# Shaping a minibinder against an Alcaligenaceae iron-binding protein

A tyrosine, offering both an aromatic face and a hydrogen-bonding hydroxyl, stood at the heart of the site on this iron-binding protein from Alcaligenaceae. All structures and binding effects described here were computed and would need experiments to confirm them.

Target sequence: MRYNAQVESYFKQPEHAGVIAIATAKAGSALAGSVQEGAAIKLSLGVDESGVIQQARFQAYGCGATIAAAEYACRWAEGKPVEQLASLTSAELMQALDLPAVKLHSAILAVEVLRDAGSKIVPSQGE

Starting binder, 81 residues: DKRKESIAFFNLLMELSKSPPDAKKIIKKIKKAVKDKKLKKALDKVIDKVKDDPDFEEFDDVTESLSKLHKKYYPKYFDNQ

This is the structural model for those sequences.
């Protein structure tokens, strides 16, 4: 199956793959999926005092579409207030990446883990 | 012990997303982290099949193989997140 150039770039060079590298006033993380289901995403958010996402990072296991979806979700989230995270839908993500319907699970997982990470944001204990 | 190996395997699988073109390097780390000789041989076969800079289908095949091996050798263990 062939994907567009944006998906290919996000899969090959996922710039947001990794862990949070900066200290922020608040942080949260979540894990969705599982290795045994064939796809898992761990997503972490660093948030400033005003509630704006300063850094989003992920680690993912799965097909290339899963990695690309997680990268997209992180890029989309950075710069947004936490309360806006619920506005990203899996349908929107599918359209943005022109993903085939068989990859809907990848988009759902990315949106789910982003919302979950946002719901778990608490004051940071200092790093 | 099998729980620690299962967790190490999972954590290394999650590192695949950091540089998907370097999947072979991560699989070699998984091989070093596990003790079962049959699993090590199965991982060697995966290493031999994976190309540098794999395309989507090659990468998807590798991840499917790794999922099957994790499930086969650690069926009762969970990643500890």
């Amino acid at each position: 199956m062939r994907y567009n150039a944006q998906v290919e770039s996000y899969f090959k060079q996922p710039e947001h793959a990794g862990v949070i590298a900066i200290a922020t006033a608040k942080a949260g993380s979540a894990l969705a999926g599982s290795v045994q289901e064939g796809a898992a995403i761990k997503l972490s958010l660093g948030v400033d005092e005003s509630g704006v996402i300063q850094q989003a990072r992920f680690q993912a296991y799965g097909c290339g579409a899963t990695i690309a979806a997680a990268e997209y979700a992180c890029r989309w989230a950075e710069g947004k207030p936490v309360e806006q995270l619920a506005s990203l839908t899996s349908a929107e993500l599918m359209q943005a990446l022109d993903l085939p319907a068989v990859k809907l699970h990848s988009a759902i997982l990315a949106v789910e883990v982003l919302r979950d990470a946002g719901s778990k944001i608490v004051p940071s204990q200092g790093e | 012990d099998k729980r620690k190996e299962s967790i190490a395997f999972f954590n290394l699988l999650m590192e695949l997303s950091k540089s998907p073109p370097d999947a072979k390097k991560i699989i070699k780390k998984i091989k070093k982290a596990v003790k079962d000789k049959k699993l090590k041989k199965a991982l060697d076969k995966v290493i031999d099949k994976v190309k540098d800079d794999p395309d989507f289908e090659e990468f998807d095949d590798v991840t499917e193989s790794l999922s099957k091996l994790h499930k086969k050798y650690y069926p009762k263990y969970f990643d500890n997140q």

That tyrosine, target Y61, met helices 1 and 4 of the binder. Binder M14 lay across the target's strands, F56 and F59 leaned against target F11, and binder D60 paired with target K103. Each mutant was built from and compared with the reference, the best design so far.

1. As long as L13M and E15V were included, the binder was predicted to track the reference closely. In helix 1, M13 kept target Y61 but lost V35, while V15 gave up a faint touch on target Q59. Binder F10 gained contacts, perhaps compensating. Neither swap was kept.

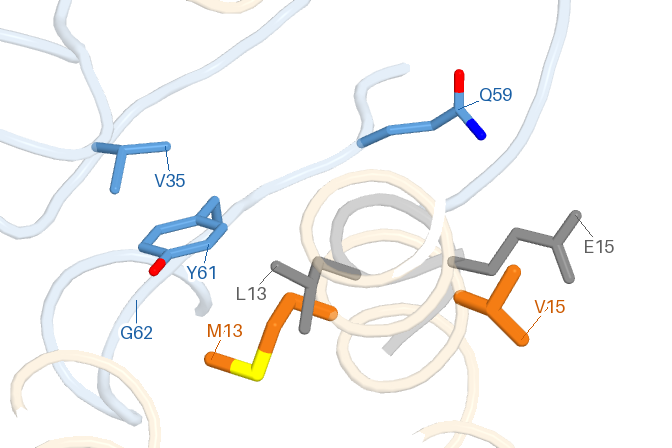
L13M and E15V near target V35, Q59 and Y61, with old side chains gray, new ones orange and target residues blue. Only one of the repeated predictions is pictured each time, with dashes for its possible hydrogen bonds; the text counts only contacts that most of the models share.

2. With M14W, T63N and K71Q, predicted affinity fell far below the reference. No reliable complex emerged. M14 had fitted against target A40 to K42 and Q59 to Y61, where a bulky indole may not fit, though the helix 4 swaps also altered interface residues.

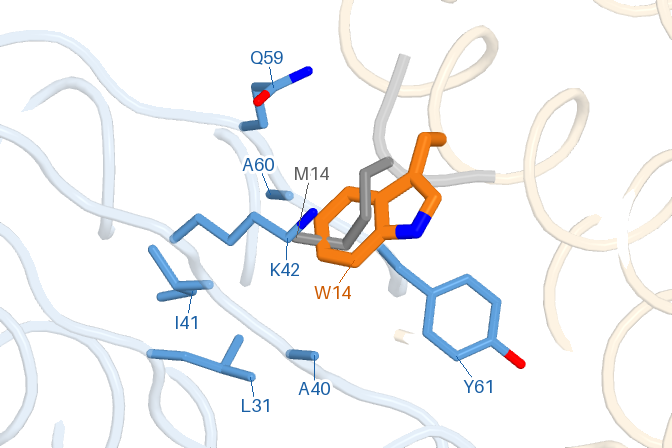
M14W beside target A40, K42, Q59 and Y61.

3. Carrying S6A, P20N and H70K, the binder was expected to be far weaker, and could not be placed with confidence. Loop residue P20 had rested on target F11 and P14, and binder H70 on target V35. More polar replacements plausibly suited these greasy surfaces poorly.

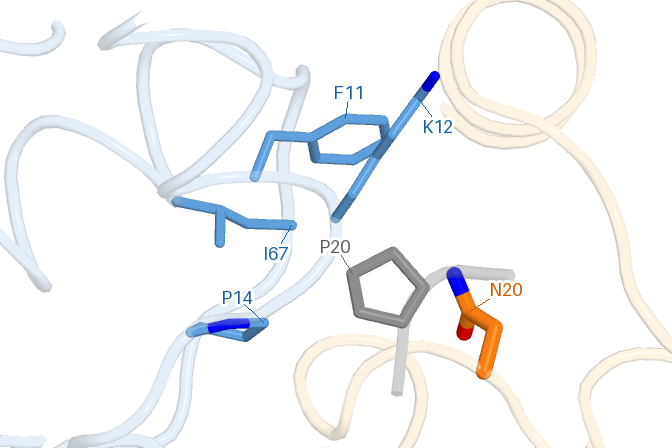
P20N beside target F11 and P14.

4. As long as L66T, Y74L and Q81K were present, the binder was predicted to fall far short of the reference. Its placement became uncertain. L66 had only grazed target Y61, and Y74 target Q36, so the contacts did not explain the loss.

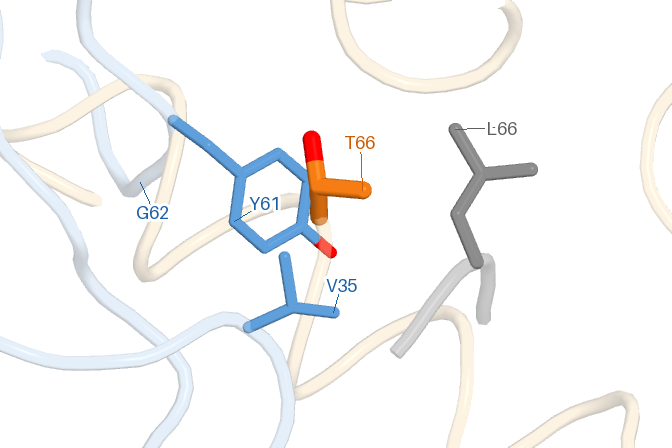
L66T laid onto the earlier design's pose, near target V35 and Y61.

5. With A42S and T63I, computed affinity roughly matched the reference. Position 42 made no lasting contact. In helix 4, I63 preserved threonine's contacts with target Y61 and G62, including a backbone hydrogen bond, suggesting that the hydroxyl was dispensable. The reference stayed unchanged.

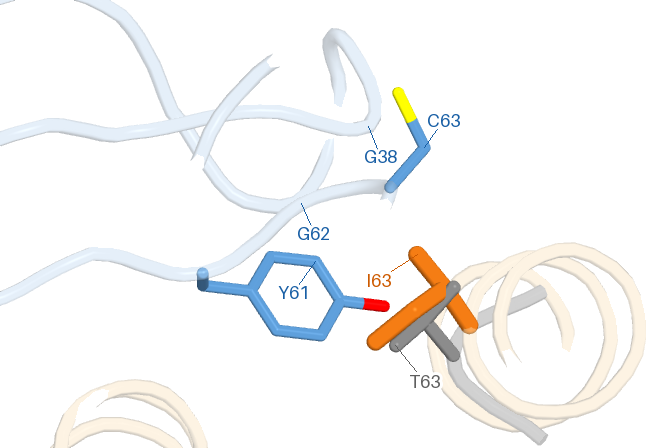
T63I beside target Y61 and G62.

6. Carrying L13V, F56P and T63I, the binder was predicted to be stronger, and became the reference. P56 retained target Y3, E8 and F11 while releasing V7 and G64, and binder D60 gained a hydrogen bond to target Y3. V13 kept target Y61, while I63 traded it for C63. Proline may have suited the start of helix 4, but no swap was isolated.

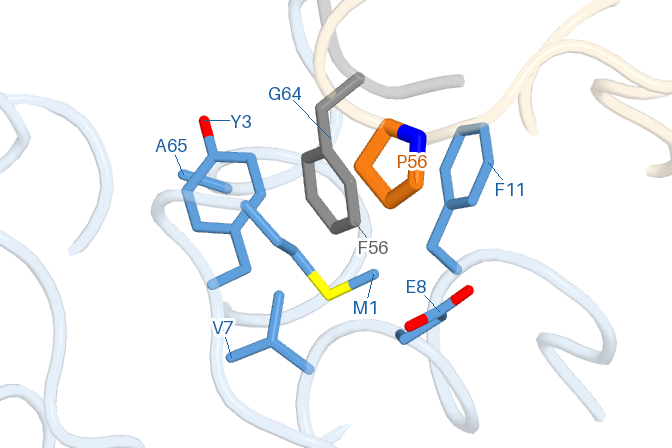
F56P beside target Y3, E8 and F11.

7. With D60G, L66D and Q81E, modelled affinity dropped sharply, leaving no credible complex. Glycine removed the carboxylate that had bonded to target Y3, K103 and the G64 backbone. That was a likely cause, although D66 also put a charge near target Y61.

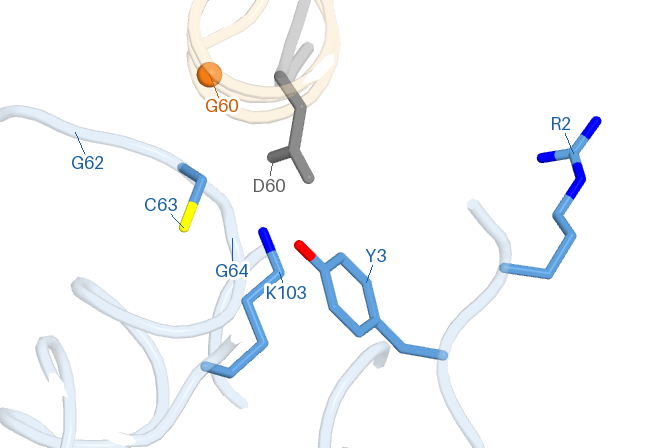
D60G near target Y3, G64 and K103.

8. Carrying F59I, D60T and Q81G, the binder was expected to be much weaker. Again its position was unresolved. T60 could not replace the salt bridge, and I59 lacked the ring that had covered target F11, C63 and I67. Either loss could have mattered.

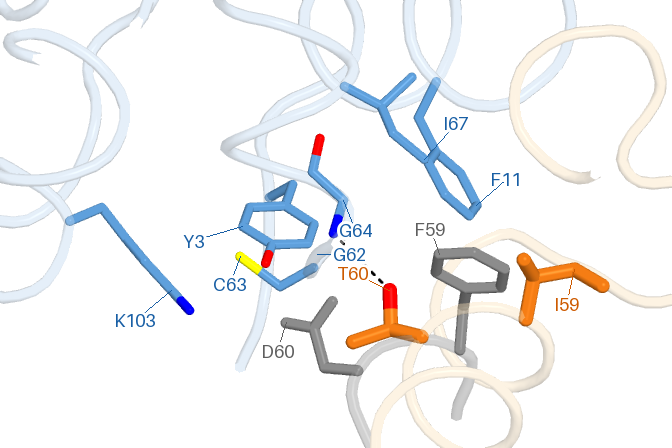
D60T and F59I near target F11, C63, I67 and K103.

9. As long as F59D and I63Y were included, the binder was predicted to underperform the reference badly. D59 held target F11 but lost C63 and I67, probably because a carboxylate suited that nonpolar patch poorly. A new hydrogen bond from Y63 to the target G38 backbone did not rescue the mutant.

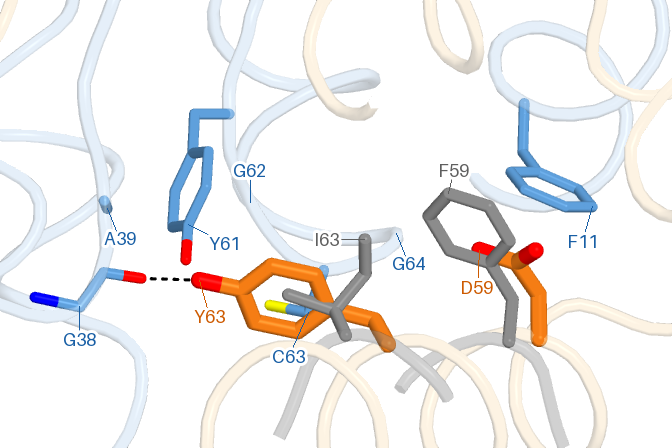
I63Y and F59D near target F11, G38 and C63.

10. With E58D, D61K and H70Y, predicted affinity rose, and all three swaps were carried forward. In helix 4, Y70 gave up histidine's hydrogen bond to target Y61 but reached Q36 as well as V35. The larger ring may have helped, though positions 58 and 61, without stable contacts, could have acted indirectly.

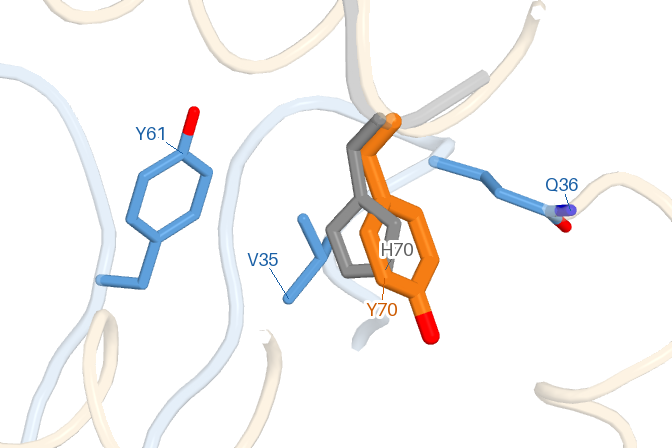
H70Y beside target V35, Q36 and Y61.

11. Carrying M14L and E57D, the binder was modelled as far weaker. Branched L14 kept target Q59 and A60 but lost A40, I41 and Y61, suggesting that methionine's flexible reach mattered. The shorter D57 also lost a hydrogen bond to the target Y3 backbone and met M1 instead.

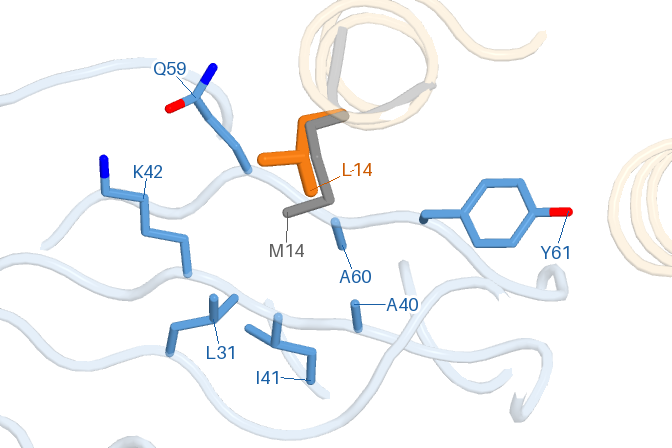
M14L among target A40, I41, Q59, A60 and Y61.

12. As long as F10V and F59Y were included, the binder was predicted to outbind the reference, which it replaced. V10 kept target V35 and released L31, while Y59 covered target F11, C63 and I67 as phenylalanine had. With no new contacts, the gain had no evident explanation.

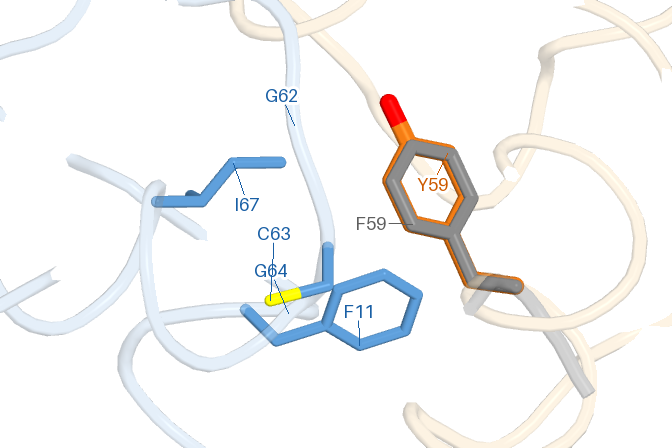
F59Y against target F11, C63 and I67.

13. With V10L and L66F, computed affinity decreased steeply. L10 shifted from target V35 to Y61, while F66 only brushed Y61, which leucine had by now lain against. Binder V13 and L16 also lost contacts, so the added bulk may have unsettled helix 1.

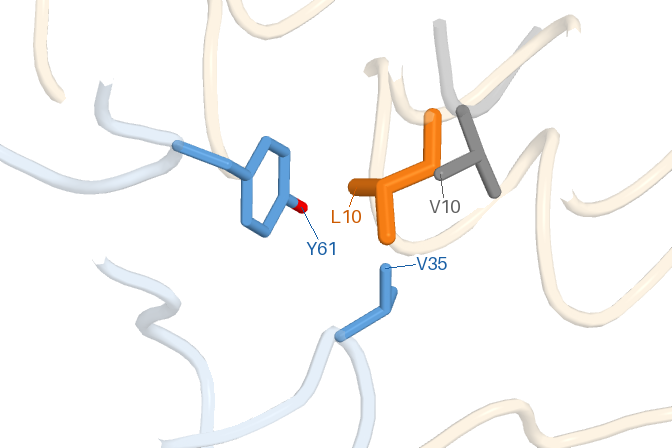
V10L near target V35 and Y61.

14. Carrying Y70Q and N80H, the binder was expected to be much weaker. Q70 kept target V35 and hydrogen-bonded to Y61 but lost Q36, while position 80 remained unengaged. Binder V13, L16 and P21 shed contacts too. A polar bond seemed a poor substitute for the ring's broad surface.

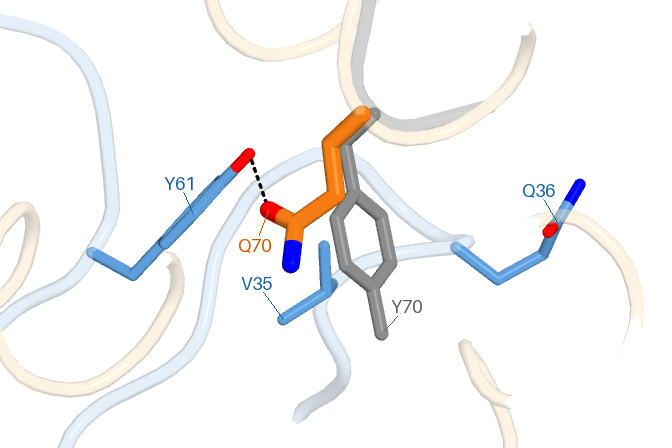
Y70Q beside target V35, Q36 and Y61.

15. As long as E15M, D53E and E57D were present, the binder was predicted to underperform the reference. E53 lost the loop's salt bridge to target K12, D57 merely skimmed target R2 and Y3, and M15 scarcely reached target Q59. Preserving charge apparently did not make up for changing length.

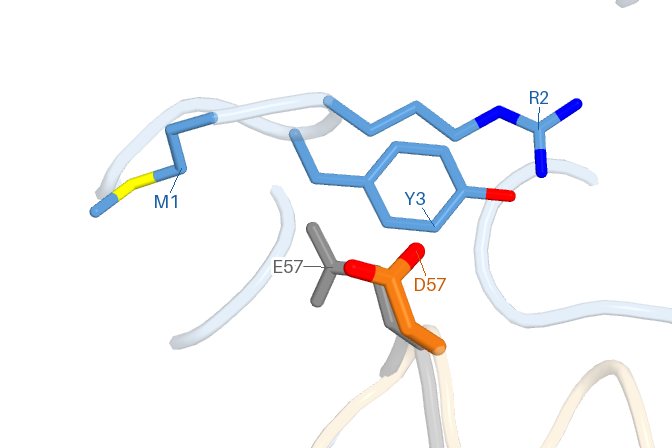
E57D near target M1, R2 and Y3.

16. With L16E and P56L, predicted affinity fell greatly. E16 lost leucine's hydrophobic contact with target Y61. L56 added target V7 and G64, yet binder S17 no longer nestled against target A60 and I67. The new charge or the extra bulk may have displaced helix 1.

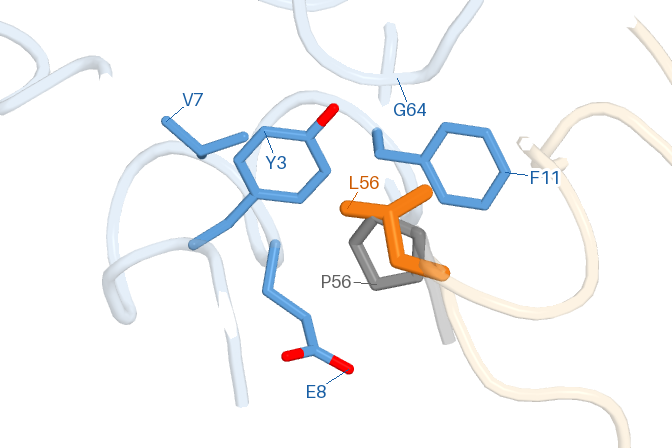
P56L among target Y3, V7, E8, F11 and G64.

The best design was mutant 12, predicted to bind far better than the start. It carried F10V, L13V, F56P, E58D, F59Y, D61K, T63I and H70Y.

Final sequence: DKRKESIAFVNLVMELSKSPPDAKKIIKKIKKAVKDKKLKKALDKVIDKVKDDPDPEDYDKVIESLSKLYKKYYPKYFDNQ

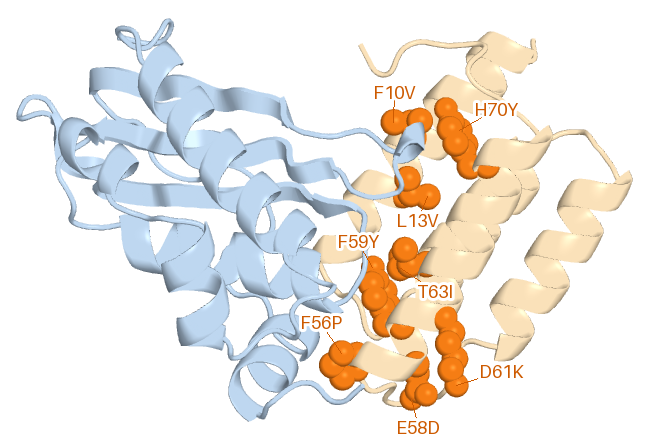
The final complex, with the target pale blue, the binder pale orange and side chains that differ from the start as orange spheres.

The predictions favored a nonpolar rim around target Y61 and V35, built from binder V10, V13, L16, I63 and L66, with flexible M14 across the strands. They favored aromatic rings at binder 59, over target F11, C63 and I67, and at binder 70, over target V35 and Q36, with compact prolines at binder 20 and 56. The polar anchors were binder D60 to target Y3, G64 and K103, binder D53 to target K12, and the unvaried binder S17 and S67 to target A60 and Y61.

Because swaps came in groups, the cautions remained inferences. The predictions disfavored replacing binder M14, D60 or L66, putting an acid at 16 or 59, removing the ring at 70, placing leucine at 10 or 56, and changing the length of the acids at 53 and 57.